# Designing a minibinder against a DUF5666 domain-containing protein

The target is a DUF5666 domain-containing protein from Pseudomonadota.

Target sequence: MKTRLHLSLAGFALAAVGAGFSIPSLAHHAFAAEFDSSKPLVIQGAVTKVRLVNPHSWIYLDVKNRDGSVTNWGFEFGTPSSLKASGLTRADVAVGTKVKIAGFRAKNGGAFGYAGALALPDGRKIKTGGAPDAPTPSF

Starting binder sequence: MTIRERFEELLREQLAIAEGTPKAALFILEVLRDYLLSEAGSEEEKAEVRRLFEELKREIEEFYARQ

Here is the predicted structure of the unmutated complex.
Amino acid sequence: MKTRLHLSLAGFALAAVGAGFSIPSLAHHAFAAEFDSSKPLVIQGAVTKVRLVNPHSWIYLDVKNRDGSVTNWGFEFGTPSSLKASGLTRADVAVGTKVKIAGFRAKNGGAFGYAGALALPDGRKIKTGGAPDAPTPSF
Amino acid sequence: MTIRERFEELLREQLAIAEGTPKAALFILEVLRDYLLSEAGSEEEKAEVRRLFEELKREIEEFYARQ
Repeated sequence: MKTRLHLSLAGFALAAVGAGFSIPSLAHHAFAAEFDSSKPLVIQGAVTKVRLVNPHSWIYLDVKNRDGSVTNWGFEFGTPSSLKASGLTRADVAVGTKVKIAGFRAKNGGAFGYAGALALPDGRKIKTGGAPDAPTPSF
Repeated sequence: MTIRERFEELLREQLAIAEGTPKAALFILEVLRDYLLSEAGSEEEKAEVRRLFEELKREIEEFYARQ
């Protein structure tokens, strides 16, 4: 009878759990509680609203579906200061601006996601995610 | 689930929320390829992802050529 434990249990549980995880666990909990890193999302649409607030901002897009209907999607992205540090200005995301978002879908299956990166019409690609434990999508 | 099944499932989900144009479909395919490459655990898996990308790209192009 040979099975290995799924061992990975024993060894991994021990070494990885340093004290540092308590703060990242709070951040991990926030991303992992609401968003699904196994469901990448790439989407484009026209900005309908931006709320630059703490602890994370929101951007809303009208997205044209394959059948021609329009769904308004909401995306969480970083704090106002982190977005500014990444080079994003409010003018870059004015209502009507067509943008692309790479990120992840919400677990609830609705029209919501996490915006890890945003591509602007002028070709700039901005890292917009605010969760330190979230994967970093790319364009 | 195989790499092919996962790639095709992600593609189908993304195409449902995208414009029905070849440019949108090919853009989605590129992003999904890069995502799956970042998840791949071996060079063999990466090679399979790249091969599937070329196969699916050709299928997308042929589909839109008939429209």

All structures here are predicted, and every judgment of binding is computed from them rather than measured.

## Trial 1: I17H

Binder residue I17, in helix 1, rests against target I43 and W73. Given I17H, the model would expect weaker binding than for the parent, the best design so far. The variant has no reliable placement on the target. A rigid, polar imidazole may fit this hydrophobic patch less well than isoleucine does.

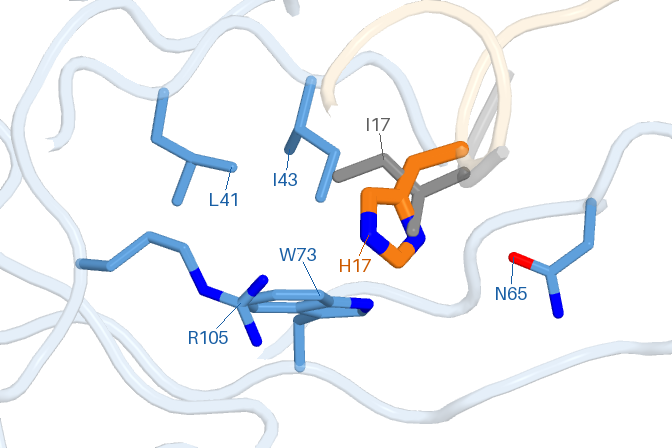
I17H near target I43 and W73, with the old side chain gray, the new one orange and target residues blue. Here and below, any dashes link polar atoms that lie close in one sampled model; some don't hold up in repeat predictions, and the text doesn't count them.

## Trial 2: I17N and A18Y

I17N replaces the side chain touching target I43 and W73, while A18Y alters a loop residue whose backbone hydrogen-bonds to that of target R66. The variant is predicted to bind more weakly than the parent. Its position is uncertain, and the effects of the added polarity and the added bulk cannot be separated.

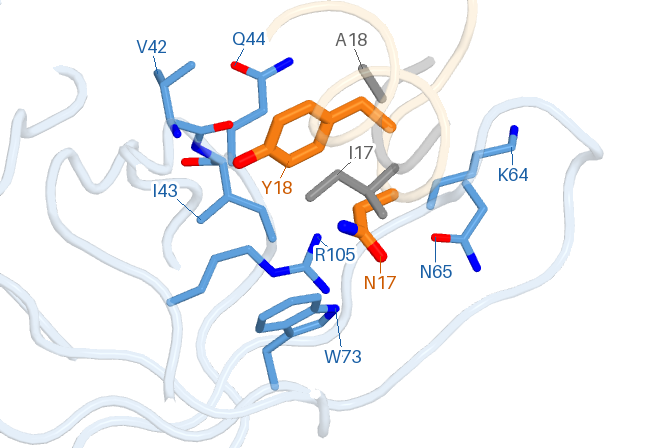
I17N and A18Y overlaid on the parent's pose, near target I43, K64 and W73.

## Trial 3: A18S

Binder A18 meets target R66 through a main-chain hydrogen bond. Here A18S raises predicted binding, and the variant becomes the parent. S18 keeps that bond, while binder E13 loses its salt bridge to target K39. Serine may suit the loop's conformation, but the contacts do not explain the gain.

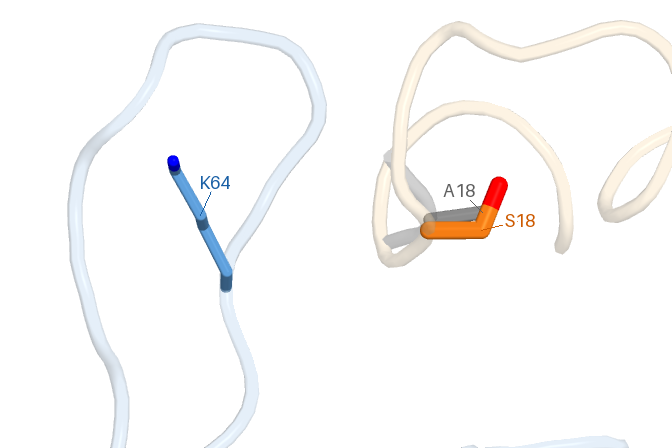
A18S beside target K64.

## Trial 4: E45A

Binder E45, in helix 3, makes no lasting contact with the target. The E45A variant's predicted affinity falls below the parent's. A45 makes no consistent contact either, yet the binder sits differently, so the effect is presumably indirect.

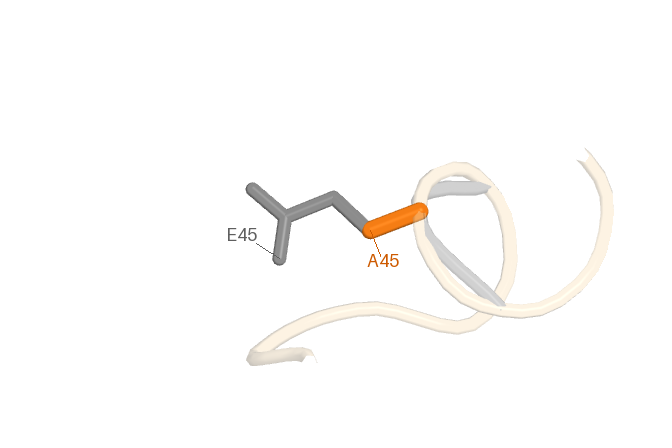
E45A, with the parent laid onto the new pose and no target residue close enough to draw.

## Trial 5: E19H

Binder E19, in the loop, only grazes target K64. Given E19H, the model would expect greatly diminished binding. It cannot place the variant with confidence. Histidine may be awkward in this loop, although so faint an original contact explains little.

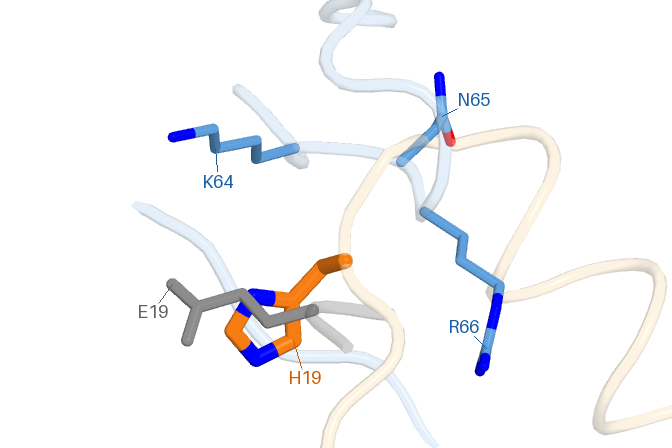
E19H overlaid on the parent's pose, near target K64, N65 and R66.

## Trial 6: L10F

Binder L10, in helix 1, lies against the ring of target P40. The L10F variant is predicted to bind far more weakly than the parent. No dependable arrangement of the complex emerges. Both side chains are hydrophobic, so the larger, stiffer phenyl group probably does not fit.

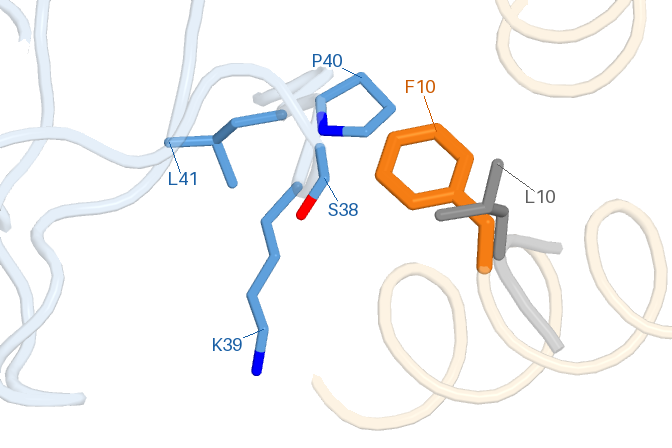
L10F overlaid on the parent's pose, near target K39, P40 and L41.

## Trial 7: I28L

Binder I28, in helix 2, contacts target V42. Here I28L lowers predicted binding. The binder repositions, bringing L28 against target P40 and L41, A24 against target V42, and F27 against target P137 and S138. Meanwhile, binder R6, Q14 and I17 lose their contacts with target S38, L41 and W73, respectively. Moving the side chain's branch point seems to favor helix 2 at the expense of helix 1.

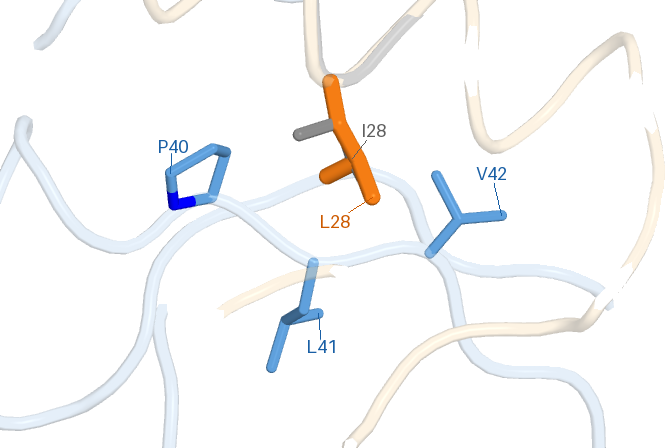
I28L near target P40, L41 and V42, with the parent laid onto the new pose.

## Trial 8: E39L

Binder E39, in helix 2, has no persistent partner on the target. The E39L variant's predicted affinity sinks far below the parent's. L39 finds no regular partner either, but the binder moves. Trading a charge for a hydrophobic group may favor another orientation, though the contacts leave the cause open.

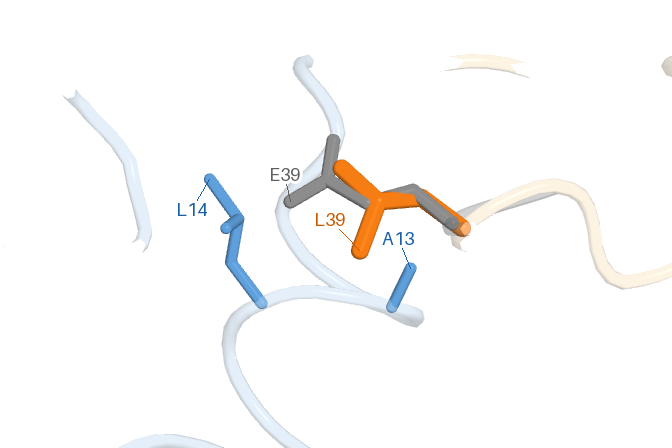
E39L near target A13 and L14, with the parent laid onto the new pose.

## Trial 9: A16F and S18Y

Binder A16 and S18 both form main-chain hydrogen bonds with target R66. Given A16F and S18Y together, the model would expect much weaker binding. The variant's placement is unreliable. Aromatic rings may prevent the backbones from approaching closely, but neither mutation can be blamed individually.

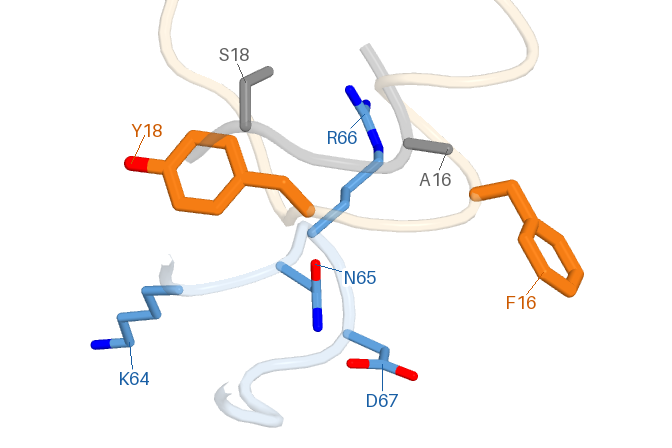
A16F and S18Y overlaid on the parent's pose, near target K64, N65, R66 and D67.

## Trial 10: E19P and F27L

E19P changes the loop residue that brushes target K64, and F27L changes a helix 2 residue touching target V42, K100 and F139. The variant is predicted to bind more tightly than the parent, and both mutations are carried forward.

P19 now rests on target Q44, while L27 retains K100 and F139 but not V42. Binder V31 also reaches target F139, and Y35 reaches target S38. Proline may stiffen the loop, and leucine may let helix 2 settle closer. Either or both could account for the gain.

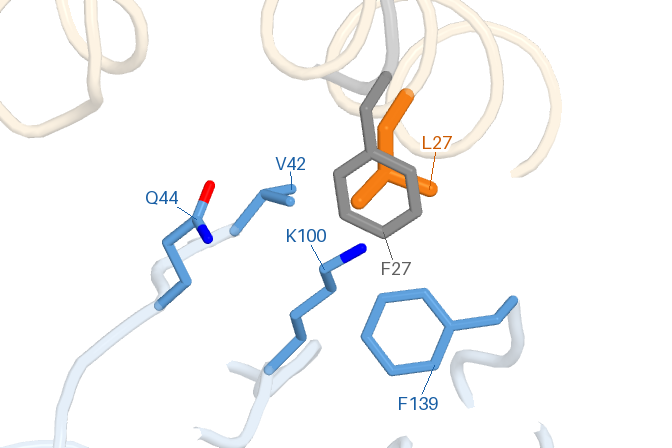
F27L near target V42, Q44, K100 and F139.

## Trial 11: Q14N

In the parent, binder Q14 hydrogen-bonds to the backbone of target P40 and V42 and leans on L41. Here Q14N greatly raises predicted binding, giving a new parent.

N14 keeps the hydrogen bonds but gives up the L41 contact. Binder E13 regains its salt bridge to target K39, and its backbone bonds to target R105, while Y35 leaves target S38. Asparagine carries the same amide on a shorter, less flexible arm, which probably draws helix 1 closer.

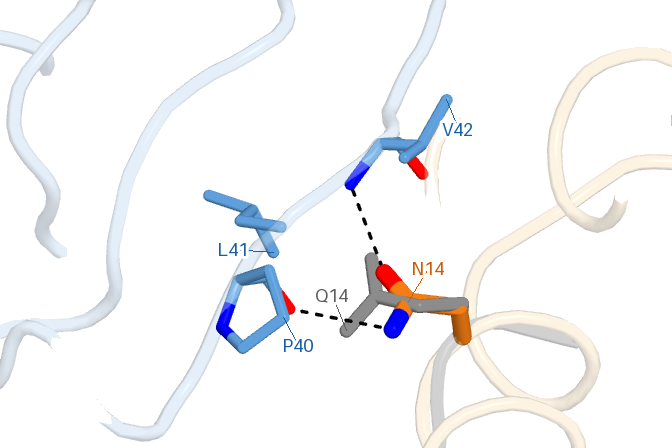
Q14N near target P40, L41 and V42, with the previous parent laid onto the new pose.

## Trial 12: I17N

Binder I17 still touches target I43 and W73. With I17N alone, predicted affinity stays about level with that of the parent, which is retained. N17 keeps I43, loses W73 and hydrogen-bonds to target N65 and R105. These bonds plausibly offset the lost packing. The result hints that A18Y was the liability in trial 2, although the parent has since changed.

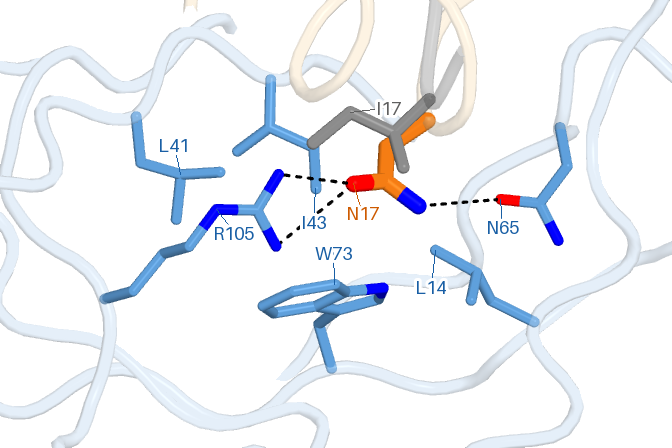
I17N among target I43, N65, W73 and R105.

## Trial 13: L27Y

In the current parent, binder L27 contacts target V42, K100 and F139. Given L27Y, the model would expect sharply diminished binding. Y27 touches the same residues, so the contacts alone give no explanation. Since earlier designs accommodate phenylalanine, the hydroxyl may be costly to bury, or the tighter interface may no longer suit a ring.

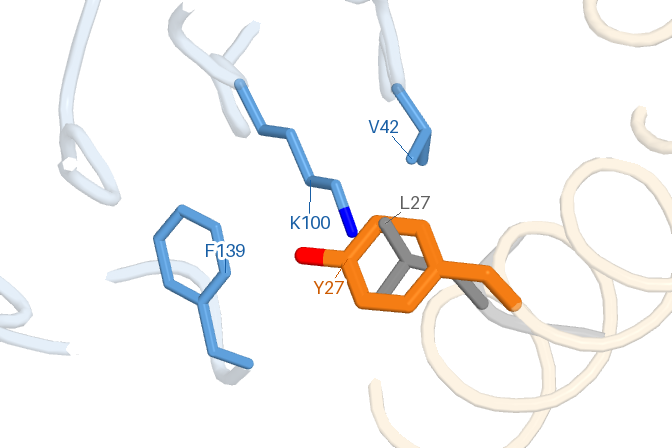
L27Y against target V42, K100 and F139.

## Trial 14: N14W

The amide of binder N14 bonds to the main chain of target P40 and V42. The N14W variant is predicted to bind far more weakly than the parent. The model finds no convincing position for it. An indole is probably too large here and cannot reproduce the amide's hydrogen bonding.

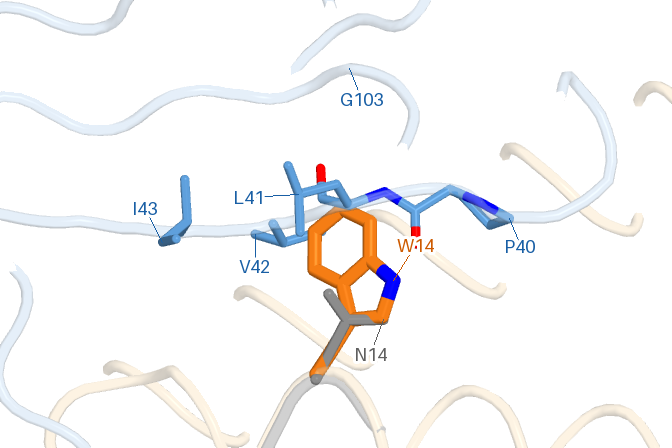
N14W overlaid on the parent's pose, near target P40, L41 and V42.

## Trial 15: N14H

N14H puts an imidazole in place of the amide that bonds to the backbone of target P40 and V42. Here the mutation steeply lowers predicted binding. The binder's location is again uncertain. Histidine can donate and accept hydrogen bonds, so the site appears to need the amide's geometry as well as its polarity.

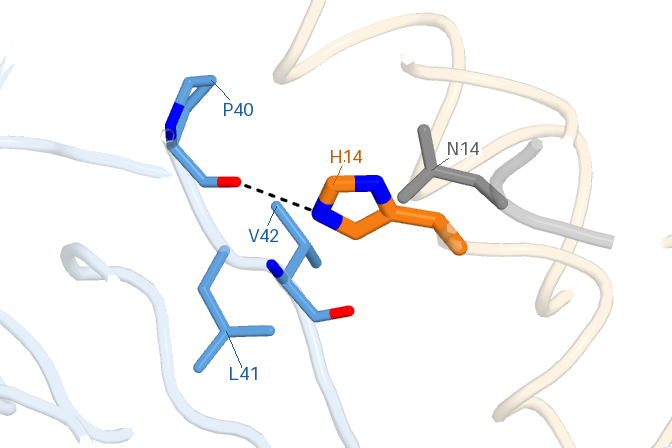
N14H beside target P40, L41 and V42.

## Trial 16: I17D

I17D brings a negative charge to the binder position that contacts target I43 and W73. The variant's predicted affinity drops below the parent's. D17 keeps W73, loses I43 and forms a salt bridge with target R105, while binder N14 gains contact with target L41. The salt bridge probably fails to repay the cost of stripping water from a carboxylate, a cost that is smaller for neutral asparagine.

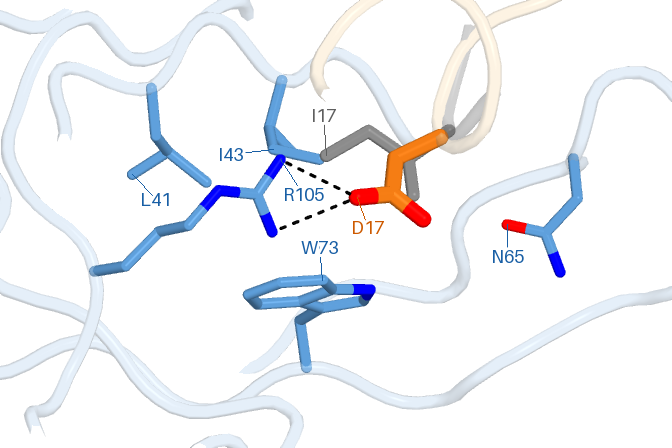
I17D among target I43, W73 and R105.

## Trial 17: N14V and A16W

N14V removes the amide bonded to the backbone of target P40 and V42, and A16W enlarges a residue whose main chain bonds to target R66. Given both, the model would expect far weaker binding. The complex has no trustworthy arrangement. Valine's side chain cannot hydrogen-bond and tryptophan may crowd the target, but their contributions are not separable.

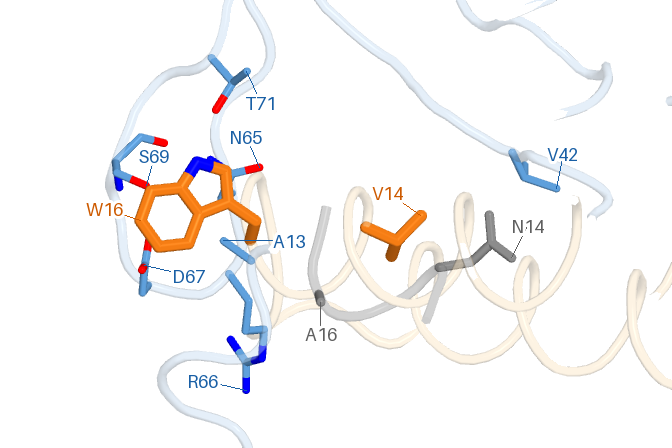
N14V and A16W overlaid on the parent's pose, near target V42, N65 and R66.

## The resulting design

The best design comes from trial 11 and carries Q14N, A18S, E19P and F27L. Its interface is modelled with confidence, and it is predicted to bind far better than the starting binder.

Final binder sequence: MTIRERFEELLRENLAISPGTPKAALLILEVLRDYLLSEAGSEEEKAEVRRLFEELKREIEEFYARQ

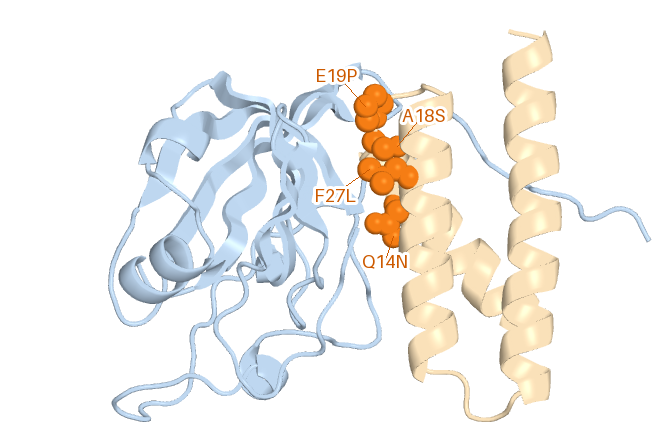
The final complex, with the target pale blue, the binder pale orange and side chains that differ from the start as orange spheres.

## What the predictions favor

The interface centers on target P40 to Q44. The predictions favor a short amide at binder position 14, bonded to the backbone of target P40 and V42, and disfavor rings there. Around it, they favor aliphatic side chains of the right shape: binder L10 on target P40, I28 on V42, and L27 against V42, K100 and F139. Binder position 17, beside target I43 and W73, accepts isoleucine or asparagine, while histidine and aspartate fare worse.

Small residues at binder positions 16 and 18 suit the backbone pairing with target R66, and P19 meets target Q44, although its benefit is seen only together with F27L. Binder R6, E13, V31, L32 and Y35 add contacts but remain untested.

The changes to avoid are added aromatic bulk at binder positions 10, 14 and 27, histidine at 19 and, less certainly, large rings at 16 and 18. Binder E39 and E45 are also worth keeping, since replacing either lowers predicted binding even though neither consistently touches the target.